The binder covered a surface of a bacterial VapC family toxin, from a type II toxin-antitoxin system, where loops, short strands and helices brought hydrophobic and charged side chains together. The structures and binding outcomes described here were all computed, and none was measured.

Target sequence: MVEGNLVIIPPHRLILLDTNVLIHLARNDVTGQAIETQYSLTHRPERPLLSTIVEGAVLSFAYYRQWGNEKIQRLRLLLKNLVRVEAGLPEVVECYARLSALARSQGKTMGQNDLWIAATAQAVNALLLTSDQDFLWLSPEYIQLILV

Starting binder, a 71-residue minibinder: QILSLSAAKNPRQLIAIVRYQAIEQSIEVLIEEARAAGKSEEEIEEAVRAHREARRPYIEEYERVVEELRQ

The binder's first helix ran from target E91 and V124, past L49, to the P45–R47 loop and N81. Binder L5 lay against target V85 and L89, while binder R55 and Y58 met target H12. Each trial was compared with the current lead, the best design up to that point.

## Trial 1: A22Y/I23L

A22Y/I23L was evaluated first, and the resulting binder was predicted to be far looser than the starting design. Both original residues, in the first helix, had rested against target E46. The variant could not be placed reliably, possibly because tyrosine needed more room than alanine.

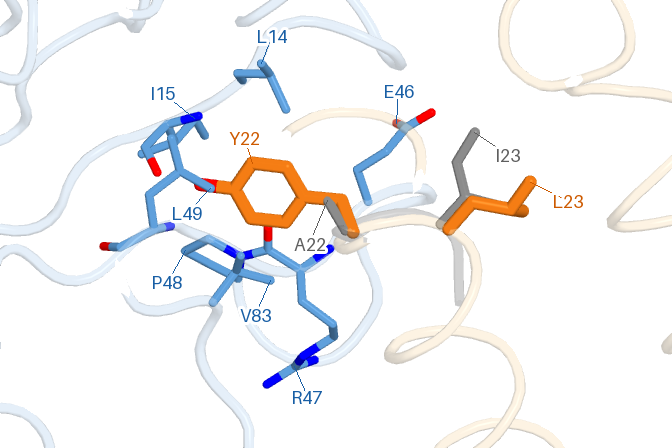
A22Y/I23L laid onto the earlier pose near target E46, R47 and L49, with old side chains gray, new ones orange and target residues blue. The close-ups each come from a single predicted structure, whose polar contacts are dashed; the text counts only contacts that most of the models share.

## Trial 2: P11Y/L14H

P11Y/L14H likely made a much poorer binder than the current lead. Binder P11 and L14 had both contacted target E91, and the leucine also met V124. No dependable pose emerged; larger or more polar rings may have suited this patch badly.

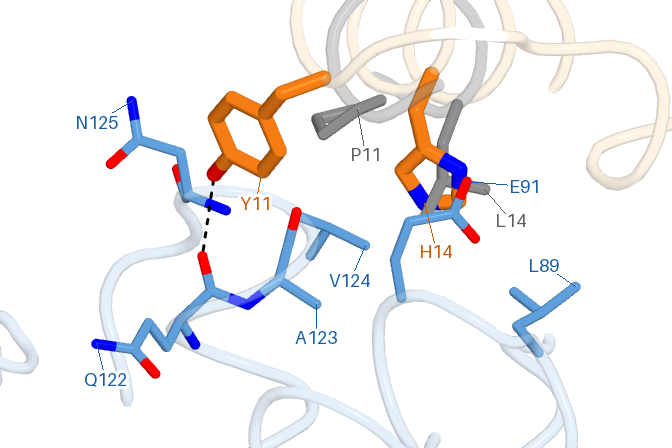
P11Y/L14H near target E91 and V124.

## Trial 3: L5P/P11L/A22D

For L5P/P11L/A22D, the predicted outcome was a large loss of affinity. The swaps altered the contacts with target V85 and L89, E91, and E46, respectively, and left the binding mode uncertain. Repulsion between binder D22 and target E46 was one possible cause among several.

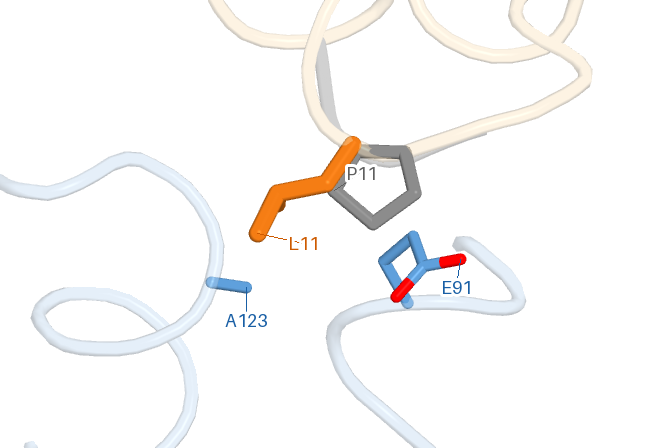
P11L laid onto the earlier pose beside target E91 and A123.

## Trial 4: V29I

The binder with V29I was expected to bind about as avidly as the current lead. Valine, in the first helix, had only grazed target R47 and N81, whereas the larger isoleucine settled against R47. The added contact brought no evident benefit, and valine stayed.

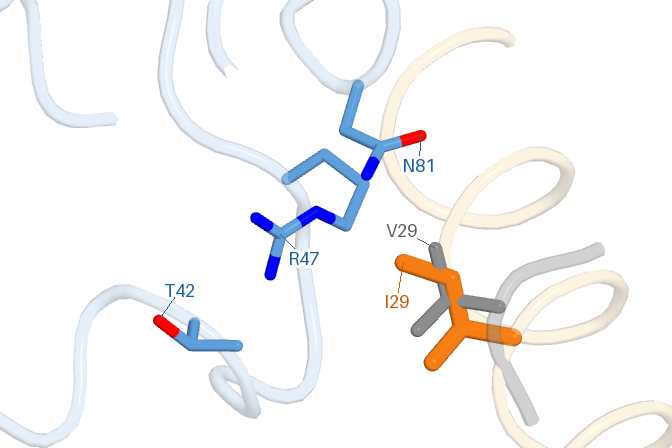
V29I near target R47 and N81.

## Trial 5: H51Q

H51Q produced a binder modelled as tighter than the current lead. Histidine, in the second helix, had brushed target P45, and glutamine made no lasting contact. Binder R55, however, left target H12 and gained a hydrogen bond to the P45 backbone, so the benefit may have been indirect. This design became the current lead.

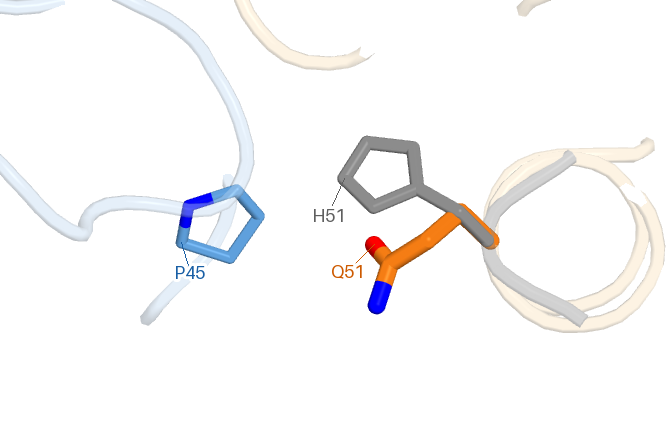
H51Q beside target P45.

## Trial 6: R19V/Y58M

With R19V/Y58M, the binder was likely much poorer than the current lead. V19 still touched target L14 but could not reproduce arginine's hydrogen bond to the H12 backbone. In the third helix, M58 contacted target H12 as tyrosine had. The effects of shortening one side chain and removing the other's ring could not be separated.

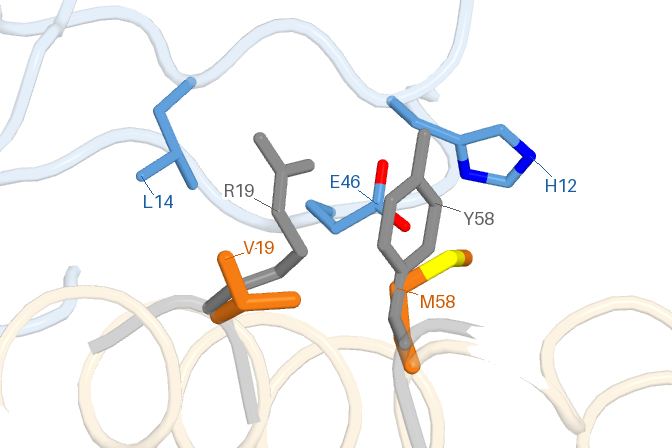
R19V/Y58M near target H12, L14 and E46.

## Trial 7: R19K/A22S

The prediction for R19K/A22S was a loss of affinity. K19 kept arginine's contacts and added a salt bridge to target E46. S22 kept alanine's main-chain hydrogen bond with target R47 and made another to that backbone, while binder Q25 bonded to the target K80 backbone. These gains did not explain the decline.

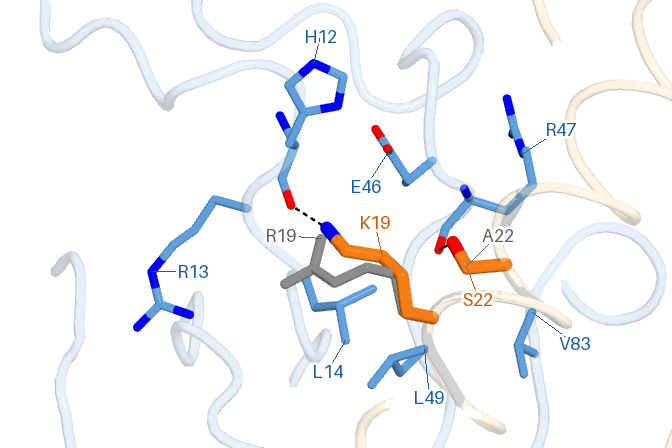
R19K/A22S near target H12, E46 and R47.

## Trial 8: R55Y

R55Y was expected to make the binder less avid than the current lead. From its loop, arginine had formed a salt bridge with target E46 and a hydrogen bond to the P45 backbone. Tyrosine made neither, lying against H12 and P45, and binder I23 lost touch with E46. The bulky ring may have disturbed the neighbouring fit.

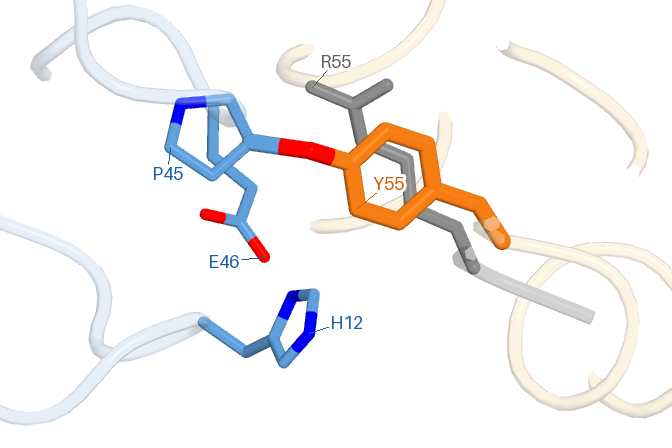
R55Y beside target H12, P45 and E46.

## Trial 9: A22K/I23R

The A22K/I23R binder was computed to be far looser than the current lead. Both positions had faced target E46, so positive charges might have seemed complementary, yet no trustworthy complex resulted. Lysine may have been too long for position 22, where the two backbones had been close enough to hydrogen bond.

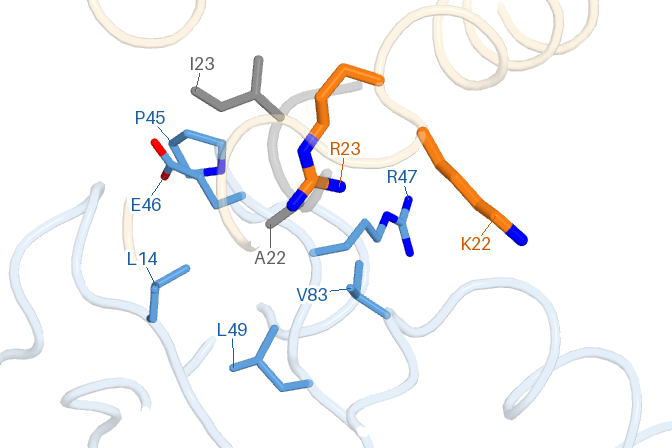
A22K/I23R laid onto the earlier pose near target E46 and R47.

## Trial 10: Q21M/A22V/S26K

Q21M/A22V/S26K gave what was likely a far poorer binder than the current lead. M21 made fuller contact with target V83, and V22 reached target L14 and V83, but the main-chain bond to R47 disappeared. K26 touched target P45 without serine's hydrogen bond. The larger side chains may have displaced the helix from the target loop.

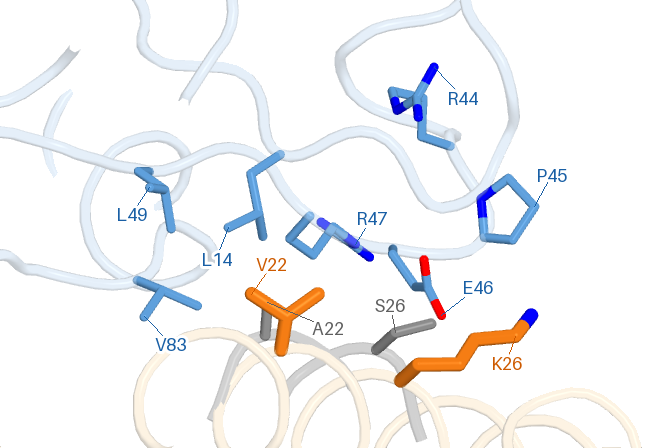
Q21M/A22V/S26K, showing V22 and K26 near target P45, R47 and V83.

## Trial 11: I23K/Q25H

For I23K/Q25H, affinity was predicted to fall. K23 added a salt bridge to target E46 and a hydrogen bond to H12, but H25 gave up glutamine's contacts with target R47, N81 and V83. Binder R19, S26 and R55 also lost their bonds to the target backbone. Together, these losses apparently outweighed the new charge pair.

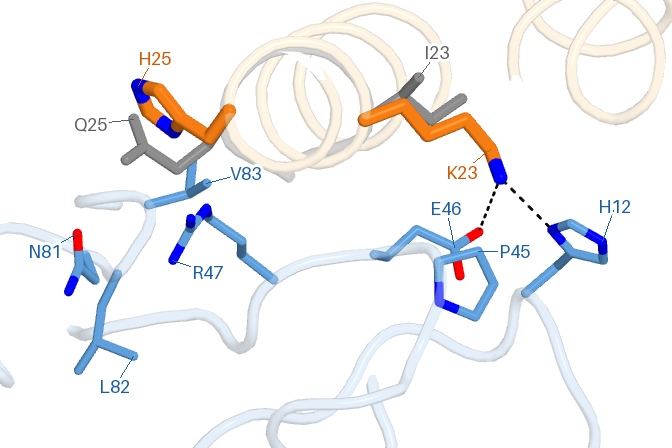
I23K/Q25H near target E46, R47, N81 and V83.

## Trial 12: R19Q

The binder carrying R19Q was expected to bind less avidly than the current lead. Glutamine preserved the contacts with target H12 and L14 and added a hydrogen bond to E46. Binder A22, however, lost its main-chain bond with target R47, which may have mattered more, as may the missing positive charge.

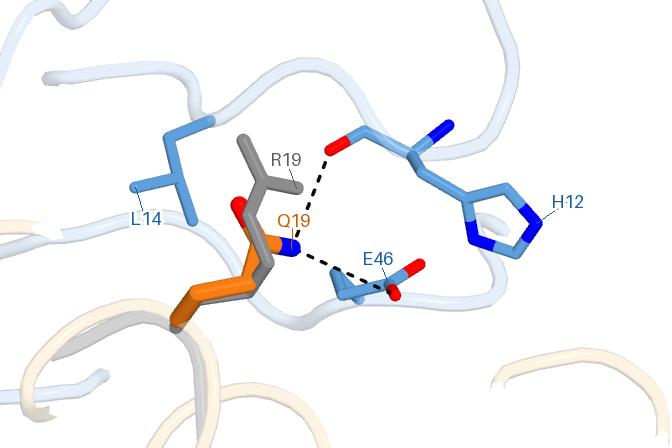
R19Q near target H12, L14 and E46.

## Trial 13: L5W

L5W yielded a binder modelled as much looser than the current lead. Tryptophan retained leucine's contacts with target V85 and L89 and extended to V83. Binder I15 reached target N125, while the bond between binder A22 and target R47 again vanished, suggesting that the large ring shifted the binder.

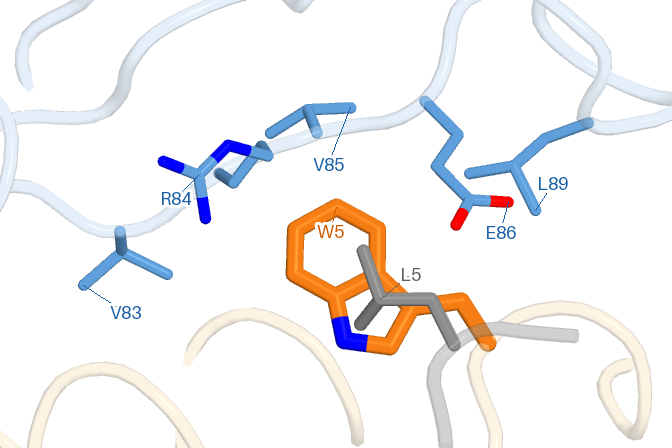
L5W against target V83, V85 and L89.

## Trial 14: A7E/R55P

A7E/R55P likely made a better binder than the current lead. Position 7, in a loop, stayed clear of the target before and after. P55 rested against target H12, giving up arginine's bonds to P45 and E46, which were evidently dispensable. Proline may have stiffened its loop, but the contacts did not explain the gain and neither swap was isolated. Both were carried forward.

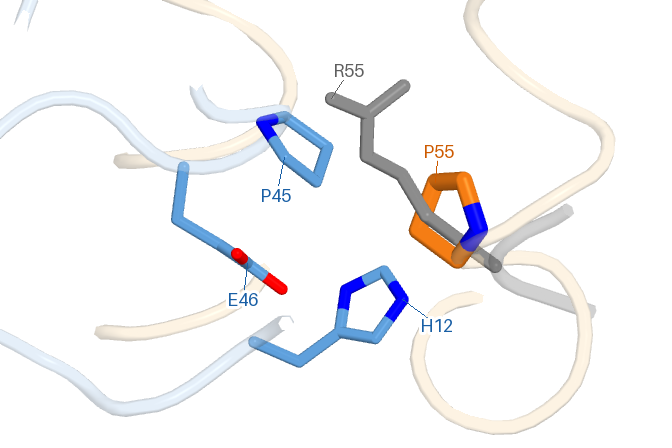
R55P near target H12, P45 and E46.

## Trial 15: R19K/A22S/S26G

The predicted outcome of R19K/A22S/S26G was a gain of affinity. K19 touched only target L14, S22 added a hydrogen bond to the R47 backbone, and G26 lost serine's bond to P45. Binder Q51 now bonded to the P45 backbone, and binder V18 met target L14. Glycine may have allowed a closer fit, but the background had also changed since trial 7, so it could not take sole credit. This variant became the current lead.

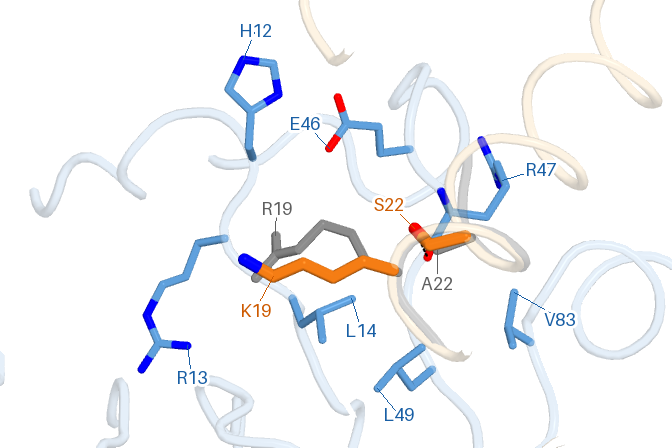
R19K/A22S/S26G, showing K19 and S22 near target L14, E46 and R47.

## Trial 16: S6W/I15F

With S6W/I15F, binding was expected to be far less avid than with the current lead. Binder S6 had skimmed target L89, and binder I15 had lain against V124. The variant had no well-defined position on the target, perhaps because one or both aromatic rings lacked room.

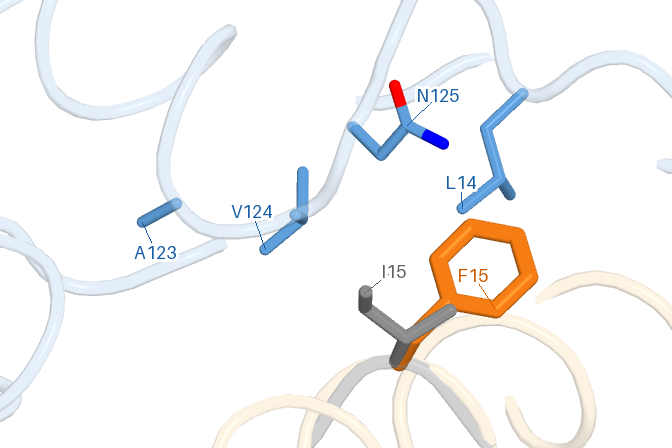
I15F laid onto the earlier pose near target V124 and N125.

## Trial 17: L14Q/Y58L

L14Q/Y58L left a binder predicted to be far looser than the current lead. Binder L14 had contacted target E91 and V124, and Y58 had met H12. No reliable complex was obtained. As in trial 2, a polar residue at position 14 may have spoiled a hydrophobic contact, although the tyrosine was also lost.

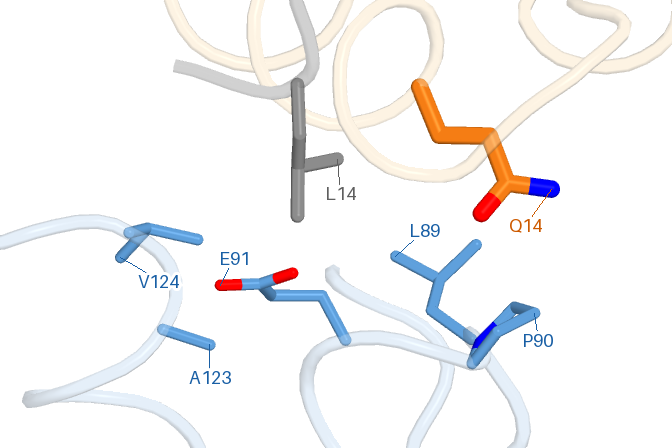
L14Q near target E91 and V124.

## What the predictions favored

The best design came from trial 15 and carried A7E/R19K/A22S/S26G/H51Q/R55P. It was predicted to bind far better than the starting design, with a confidently modelled interface that also included a salt bridge between binder E32 and target K80.

Final sequence: QILSLSEAKNPRQLIAIVKYQSIEQGIEVLIEEARAAGKSEEEIEEAVRAQREAPRPYIEEYERVVEELRQ

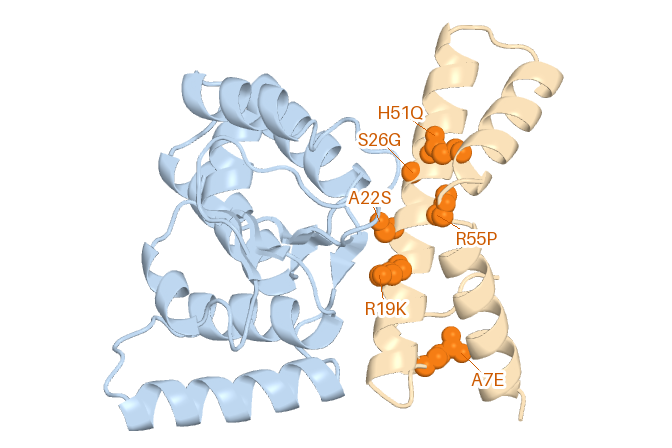
The final complex, with the target pale blue, the binder pale orange and side chains differing from the start as orange spheres.

The predictions favored keeping aliphatic side chains at binder positions 5, 14, 15 and 18, against target V85, L89, V124 and L49, with P11 beside target E91. Along the target's P45–R47 loop, they favored small residues at 22 and 26, a backbone hydrogen bond to R47, and Q51 beside P45. The best design also held a long basic residue at 19, Q25 against target R47, N81 and V83, and P55 and Y58 against target H12. Many of these preferences were inferred from combined swaps.

The changes to avoid, on these predictions, were tryptophan at 5, tyrosine at 55 and glutamine at 19, and, less certainly, polar residues at 14 and anything larger than serine at 22. New bonds to target E46 never accompanied an improvement, and a close fit to the neighbouring backbone appeared to matter more.